Mutations in an antibody Fv directed at a bacterial transglycosylase

A tryptophan on one helix of the target, a bacterial transglycosylase, offers a broad aromatic surface that both chains of the starting antibody Fv touch. The surrounding site combines largely nonpolar helical faces with short loops and scattered charges. Nothing here is measured: every structure and every outcome is a computational prediction.

Target sequence: MSKILAACLMLAAQTYSVPPAVMLGILQVEGGNVGQQVKNTNGTYDLGPMQINTIWIPQLADYWGVDNGTAARWVRDDACTNMGVAAWILRGHIDQSGSLSTAIAHYHSKTPSKGYGYRAKVVESMRKNGLIKSASR

Starting Fv: VH: EVQLVQSGAEVKKPGSSVKVSCKASGGTILGFDLSWVRQAPGQGLEWMGGISPSIGTTNYAQKFQGRVTITADESTSTAYMELSSLRSEDTAVYYCARIFEFFGDPTSSWGQGTLVTVSS VL: NFMLTQPHSVSESPGKTVTISCTRSSGSNGKLIVYWYQQRPGSAPTTVIYRNDKRPSGVPDRFSGSIDSSSNSASLTISGLKTEDEADYYCQSYLGADRIVVFGGGTKLTVL

Backbone model:
Amino acid sequence: MSKILAACLMLAAQTYSVPPAVMLGILQVEGGNVGQQVKNTNGTYDLGPMQINTIWIPQLADYWGVDNGTAARWVRDDACTNMGVAAWILRGHIDQSGSLSTAIAHYHSKTPSKGYGYRAKVVESMRKNGLIKSASR
Amino acid sequence: EVQLVQSGAEVKKPGSSVKVSCKASGGTILGFDLSWVRQAPGQGLEWMGGISPSIGTTNYAQKFQGRVTITADESTSTAYMELSSLRSEDTAVYYCARIFEFFGDPTSSWGQGTLVTVSS
Amino acid sequence: NFMLTQPHSVSESPGKTVTISCTRSSGSNGKLIVYWYQQRPGSAPTTVIYRNDKRPSGVPDRFSGSIDSSSNSASLTISGLKTEDEADYYCQSYLGADRIVVFGGGTKLTVL
């Protein structure tokens, strides 16, 4: 992970009061890169390091006062913008559910079978990176 | 809270250059556009240009294109504005400011200003 | 590019309400997003309104901002005027995609 991406992650986590360790776990599971755009089967795209879905773009474009194409390029290509949007999304899920654990699942999907599987991957990634306590002997 | 702290006042001769620094104390220069804005005595605010340090892009007002260079050093949390070929009408207070933010705290983040006096 | 036009000066008595206008030049398109700055003599500007109508922490609620899209304009309203409100006020917007910043010419508020 680049020094700039790490600094952006810490800034975003601080800004939205979300745990940096969770942000790191999500980043490892998503595995995205700055500039990356991955097409989904439903016609949307996942953008940049945190794989932000383009469903969020119209709201962000309105907030920033730019067109959808410009907002998408900023999210895809700017490390700090991508991390900030990811933290903002996670904060929204925390506020909606009242639970960090639920919010991690919802970051990927509100469908329980998909969201819980995703959460398990995020938690395992955090454990593997020493960000939470391991149960190993 | 991030505070923007600028370098001290300077007296310059016409034809020379000035380089003003702006340090983000208590934080980072990442996550927002950092702009340079000047104000001549008794005049309004005039945008000179800005930088997005996380992607390294700059944008300059047409009036200053070719004379101004804005740079940033993330490792020291410091931005710089260099204005060349100075004239007496460049005498002004030069501010750095957080003008555009992608996310985060919208609080005012203006540096204290740096007086640059250009006289023969 | 576009211009932002403000009145050169406004004045009003303590306790009264003043409104400072900021009009974006015709021919401009895109969503109008406006910031307002207060500058006291000898001091750096400070933000009193961000993103049209929001107040930073520490700014009194007697400061308010609004947008009128039909007239392509923004307004800063200061109610219950105090002598400490005497300052220069600048509106600012930007051309979003290009990140070009535009300031209004400034308005001197005198509190008599």

Numbering runs sequentially along each chain and follows no antibody scheme. Fv residues are marked heavy or light, and all others belong to the target. Each design is made from the current lead and compared with it, beginning with the starting Fv.

1. Heavy T28S/F103D comes out far behind in the prediction. In the starting Fv, heavy Thr28 of CDR-H1 rests on Leu11, while heavy Phe103 of CDR-H3 lies against Leu11, Ala12, Thr15, Tyr16 and Gly84. The mutant cannot be placed reliably on the target, so its contacts are unknown. Burying a carboxylate in this mostly nonpolar patch is probably costly, although the lost threonine methyl may also contribute.

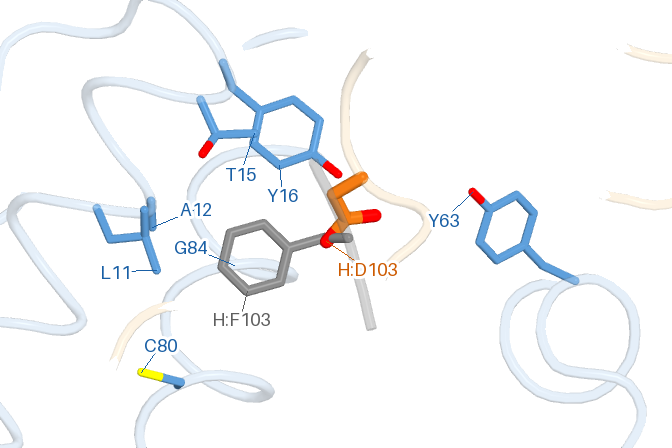
Heavy F103D laid onto the earlier pose, with the old side chain gray, the new one orange, and target residues including Leu11, Tyr16 and Gly84 blue. In every panel, a dashed line is a polar contact in that particular model; only those that persist from model to model count as bonds in the text.

2. Heavy F103Y/G104V is a much poorer predicted binder. Tyrosine keeps the ring of heavy Phe103 but adds a hydroxyl, and valine adds a branched side chain where heavy Gly104 only grazes Thr15 and Tyr16. No dependable binding mode emerges. The hydroxyl may lack a partner, or valine may distort the loop, and the two effects cannot be separated.

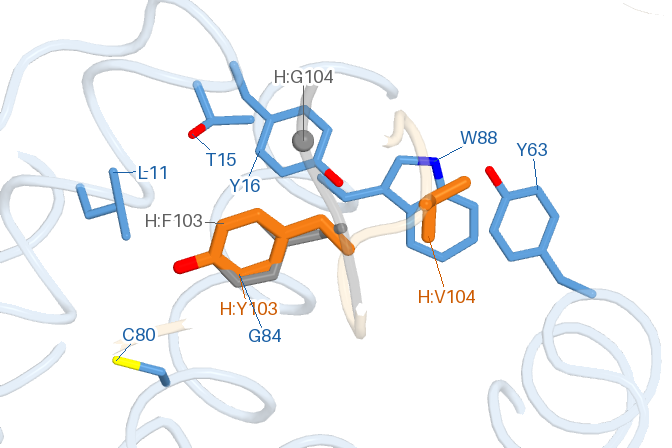
Heavy F103Y/G104V with target Leu11, Thr15, Tyr16 and Trp88.

3. With heavy I55H/F102S, the modelled interface deteriorates sharply. In the current lead, heavy Ile55 of CDR-H2 leans on Asp78, and heavy Phe102 of CDR-H3 sits against Trp64, Trp74 and Thr81, with a backbone hydrogen bond to Trp64. The mutant's position is uncertain. Serine cannot cover two tryptophans as a phenyl ring does, which is a plausible cause, though the histidine may share responsibility.

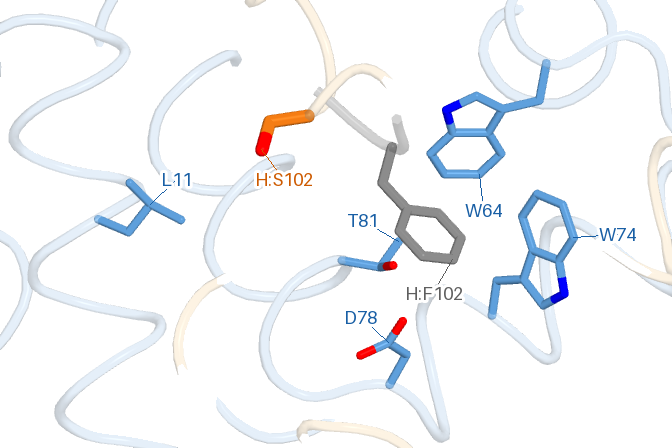
Heavy F102S with target Trp64, Trp74 and Thr81.

4. Heavy G104F/light G30V comes out ahead in the prediction and becomes the current lead. Where glycine scarcely reaches the target, heavy Phe104 lays its ring against Tyr16. Light Val30 of CDR-L1 brushes Gly65, Val66 and Asp67 from a position that previously has no stable contact. The added aromatic packing seems the likelier source of the gain, but neither mutation is tested alone. Together they outweigh a lost hydrogen bond from light Lys31 to the backbone of Asp62.

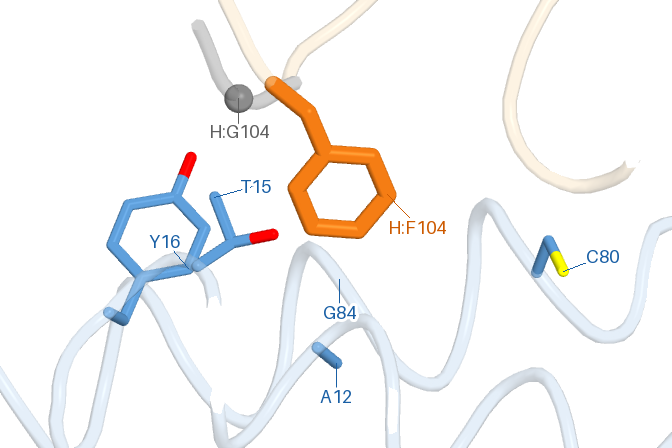
Heavy G104F with target Ala12, Thr15 and Tyr16.

5. Heavy F104I/light R99W is computed to be strongly unfavorable. It removes both the heavy Phe104 ring that meets Tyr16 and the light Arg99 side chain of CDR-L3 that lies on Trp74, and no trustworthy complex results. Isoleucine is hydrophobic but has no flat face, while tryptophan lacks the flexibility and positive charge that suit arginine to an indole ring. Nonpolar character alone appears insufficient at one or both positions.

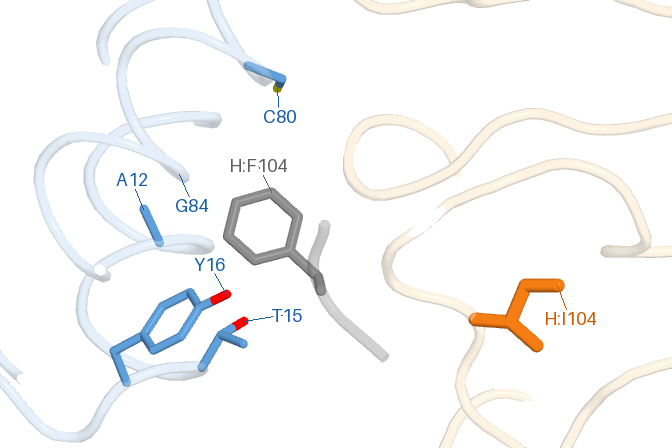
Heavy F104I laid onto the earlier pose, with target Ala12, Thr15 and Tyr16.

6. The prediction puts heavy D105S/light R99E far behind. In the current lead, heavy Asp105 of CDR-H3 makes only glancing contact with Tyr63, and light Arg99 rests on Trp74. Reversing the charge beside that ring could remove a cation–π attraction. The mutant has no well-defined placement, however, so the contacts leave the size of the loss unexplained.

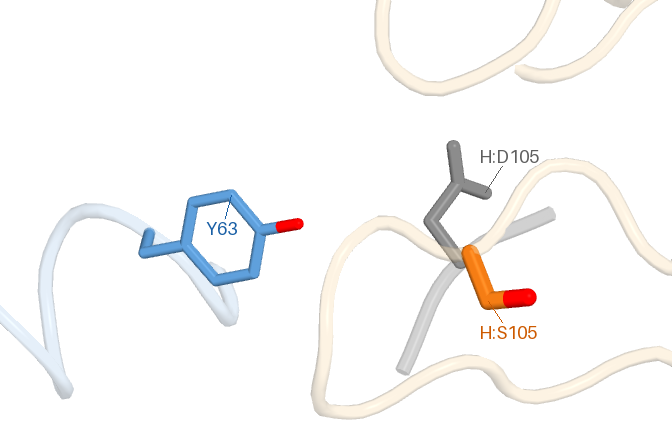
Heavy D105S laid onto the earlier pose, with target Tyr63.

7. The modelled interface improves with heavy I55S/D105V, and both mutations are carried forward. Heavy Val105 settles on Thr15, whose methyl group suits a small nonpolar neighbor, whereas the aspartate merely skims Tyr63. Heavy Ser55 gives up most of the isoleucine's contact with Asp78, but heavy Ser52 gains a hydrogen bond to that loop residue, and heavy Leu30 now lies against Ala7 and Cys80. The smaller side chain may let CDR-H2 fit better around the carboxylate, although the benefit cannot be assigned to either mutation.

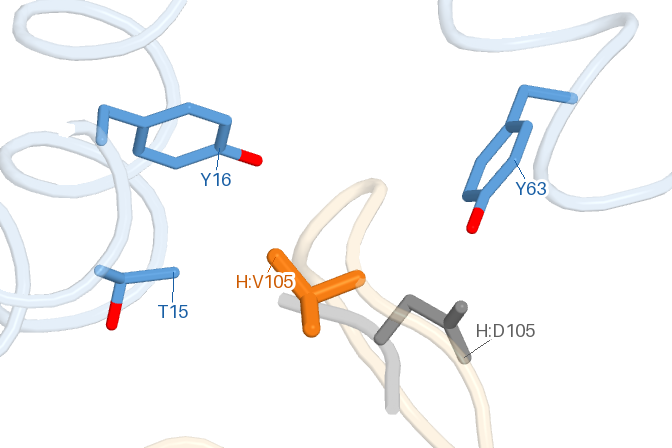
Heavy D105V with target Thr15, Tyr16 and Tyr63.

8. Light G96S/R99E is a poorer predicted binder than the current lead. In CDR-L3, light Ser96 replaces the glycine's faint contacts with packing against Val66 and Asp67 and a backbone hydrogen bond to Thr70. Light Glu99 stays on Trp74, hydrogen-bonds to it, touches Thr70 and forms a salt bridge with Arg73. Light Val30 also closes on Val66 and Asp67. Elsewhere, light Lys31 loses its salt bridge with Asp62, light Tyr94 its hydrogen bond to the Trp64 backbone, and heavy Leu30 its contact with Ala7. The new interactions apparently do not repay those displaced.

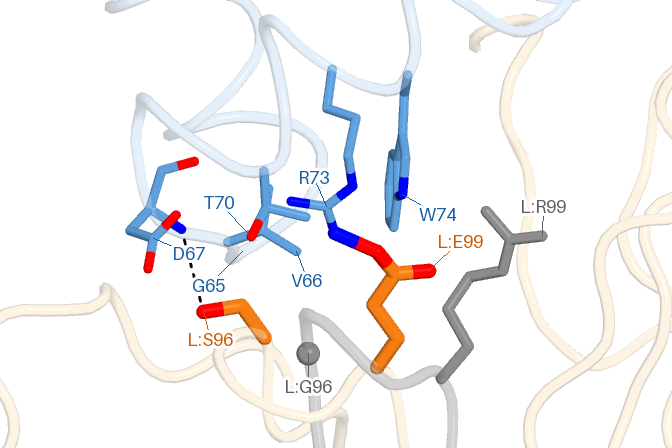
Light G96S/R99E with target Val66, Asp67, Thr70, Arg73 and Trp74.

9. Heavy F103D/light G96S is computed to be highly unfavorable. Heavy Phe103 in the current lead contacts Leu11, Tyr16, Cys80 and Gly84, whereas light Gly96 only brushes Gly65, Val66 and Trp74. As in design 1, the Fv finds no reliable position. The aspartate is common to both designs, which points to the exchange of a ring for a charge as the main cause.

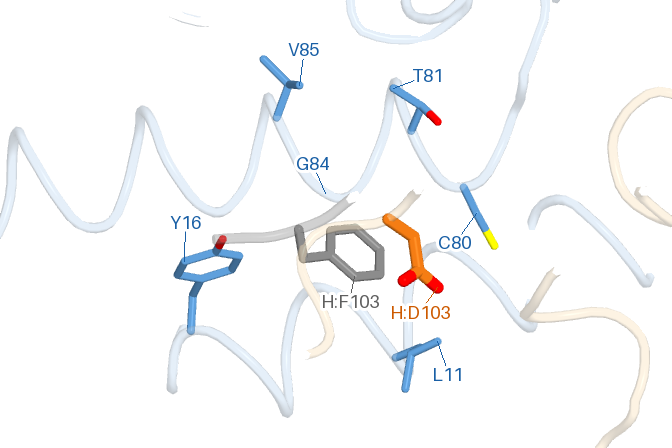
Heavy F103D with target Leu11, Tyr16, Cys80 and Gly84.

10. Heavy L30M/G31I comes out behind in the prediction. In CDR-H1, heavy Ile31 covers Ala7, Cys8, Leu11 and Cys80, a surface the glycine hardly reaches, while heavy Met30 meets Ile4 in place of Ala7 and Cys80. Heavy Ser55 and light Val30 gain some packing, but heavy Thr28 loses Leu11, heavy Phe102 loses Thr81 and heavy Phe103 loses Cys80. Heavy Asp33 also comes close to the like charge of Asp78. Filling this space seems to come at the price of looser CDR-H3 packing and some repulsion.

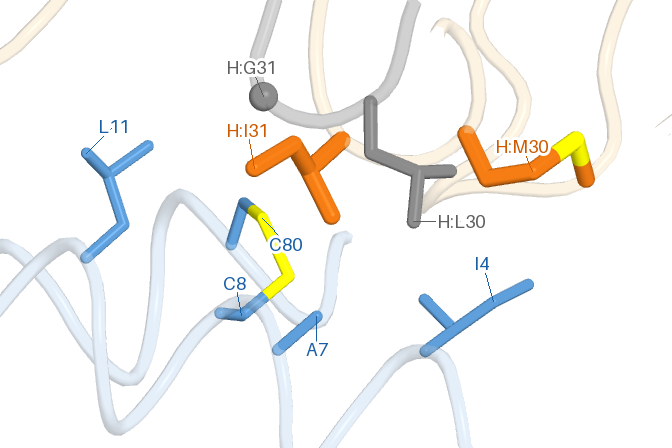
Heavy L30M/G31I, with the earlier binder laid onto the new pose, beside target Ile4, Ala7, Cys8, Leu11 and Cys80.

11. Heavy L30I/S54V makes the modelled interface deteriorate greatly. In the current lead, heavy Leu30 rests on Ala7 and Cys80, and heavy Ser54 of CDR-H2 touches Cys80 and hydrogen-bonds to Asp78. Both replacements make only marginal contact. Valine has no hydroxyl to offer Asp78, and the bond from heavy Ser52 disappears as well. Depriving the carboxylate of these partners is a likely cause, perhaps compounded by a poorer fit of isoleucine.

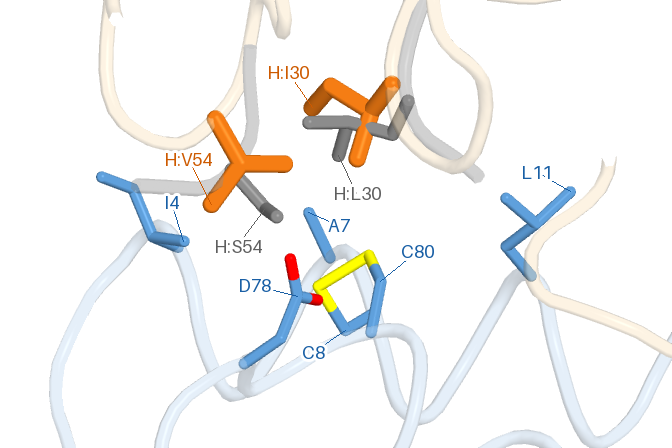
Heavy L30I/S54V with target Ala7, Cys8, Asp78 and Cys80.

12. Light R99E/V101L is computed to be unfavorable. Light Glu99 keeps the packing on Trp74 and adds a hydrogen bond to it, while light position 101 of CDR-L3 makes no lasting contact as either valine or leucine. Light Val30 gains packing on Val66 and Asp67, and light Lys31 on Asp62, but heavy Leu30 leaves Ala7 and Cys80, and framework residue heavy Glu74 leaves Ile4. As in design 8, the glutamate accompanies gains on the light side and losses on the heavy side, suggesting an unhelpful shift of the Fv.

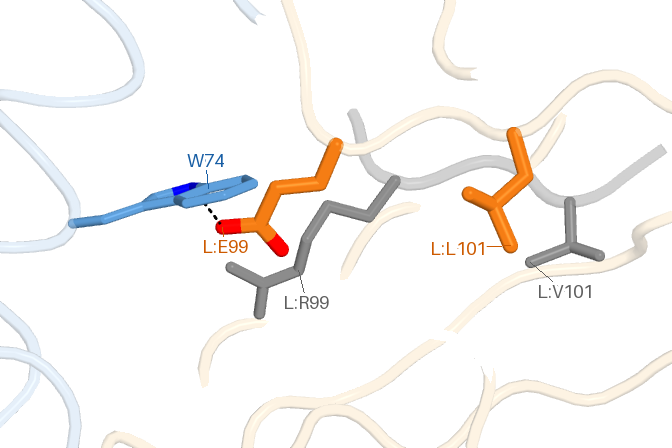
Light R99E/V101L with target Trp74.

13. Heavy T28S/F104R yields a poorer predicted binder. In the current lead, heavy Thr28 touches Leu11, and heavy Phe104, which meets Tyr16 in design 4, now lies among Leu60, Tyr63 and Trp88. Neither replacement holds a stable contact. Heavy Val105 also loses Thr15, and light Tyr94 its bond to the Trp64 backbone. Arginine is probably too polar for this aromatic and aliphatic cluster, though the loss at Leu11 may matter too.

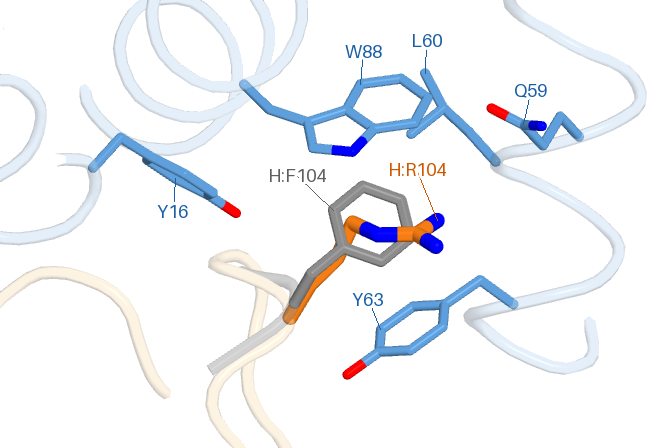
Heavy F104R with target Tyr16, Leu60, Tyr63 and Trp88.

14. Heavy F103P/light G96A falls behind in the prediction. Heavy Pro103 touches Trp64 and makes a backbone hydrogen bond to Tyr16, but does not reproduce the phenyl ring's packing on Leu11, Tyr16, Cys80 and Gly84. Light Ala96, like the glycine, only skims the target. Heavy Leu30 loses Ala7 and Cys80, and heavy Ser52 its bond to Asp78. Unlike the aspartate and tyrosine designs, this one retains a defined binding mode, but proline appears too short to span the patch.

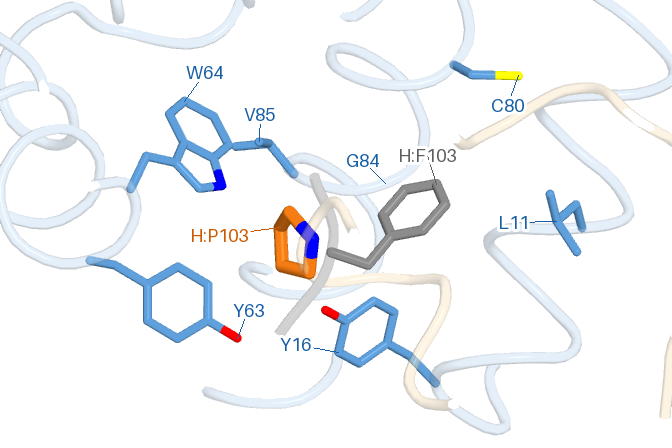
Heavy F103P with target Leu11, Tyr16, Trp64, Cys80 and Gly84.

The best design overall is design 7, which carries heavy I55S/G104F/D105V and light G30V. It is a far better predicted binder than the starting Fv, and its interface is modelled with moderate confidence.

Final Fv: VH: EVQLVQSGAEVKKPGSSVKVSCKASGGTILGFDLSWVRQAPGQGLEWMGGISPSSGTTNYAQKFQGRVTITADESTSTAYMELSSLRSEDTAVYYCARIFEFFFVPTSSWGQGTLVTVSS VL: NFMLTQPHSVSESPGKTVTISCTRSSGSNVKLIVYWYQQRPGSAPTTVIYRNDKRPSGVPDRFSGSIDSSSNSASLTISGLKTEDEADYYCQSYLGADRIVVFGGGTKLTVL

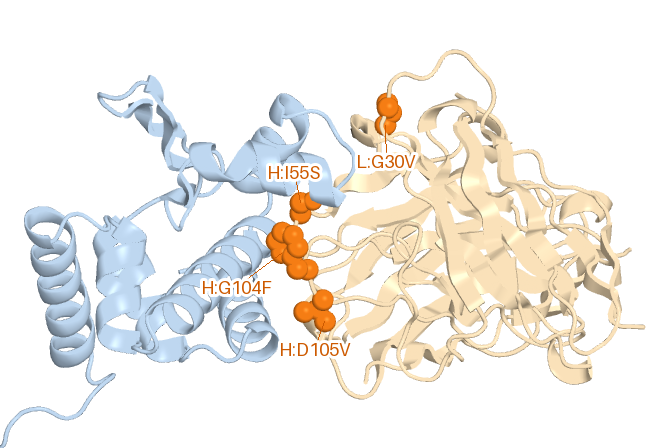
The whole final complex, with the target pale blue, the Fv pale orange, and the side chains of heavy I55S/G104F/D105V and light G30V as orange spheres.

Because the mutations come in pairs, preferences at single positions remain inferences. The predictions favor an aromatic, nonpolar CDR-H3 across the target's helices: heavy Phe102 on Trp64 and Trp74, heavy Phe103 among Leu11, Tyr16, Cys80 and Gly84, heavy Phe104 against Leu60, Tyr63 and Trp88, and the smaller heavy Val105 on Thr15. Around this core they favor small hydroxyl side chains at heavy positions 52 and 54 to bond with Asp78, together with heavy Thr28 on Leu11 and heavy Leu30 on Ala7 and Cys80. The light chain secures the other edge, with light Lys31 paired to Asp62, light Arg51 and light Tyr94 bonded to the backbones of Tyr63 and Trp64 respectively, and light Arg99 lying on Trp74.

The predictions disfavor replacing the phenylalanines at heavy positions 102 to 104, whether with charged, polar or aliphatic residues. They also disfavor removing hydrogen-bond donors from Asp78, bringing an acidic group near it, and exchanging light Arg99 for glutamate or tryptophan. Extra contacts at the rim are not expected to help when they displace existing ones.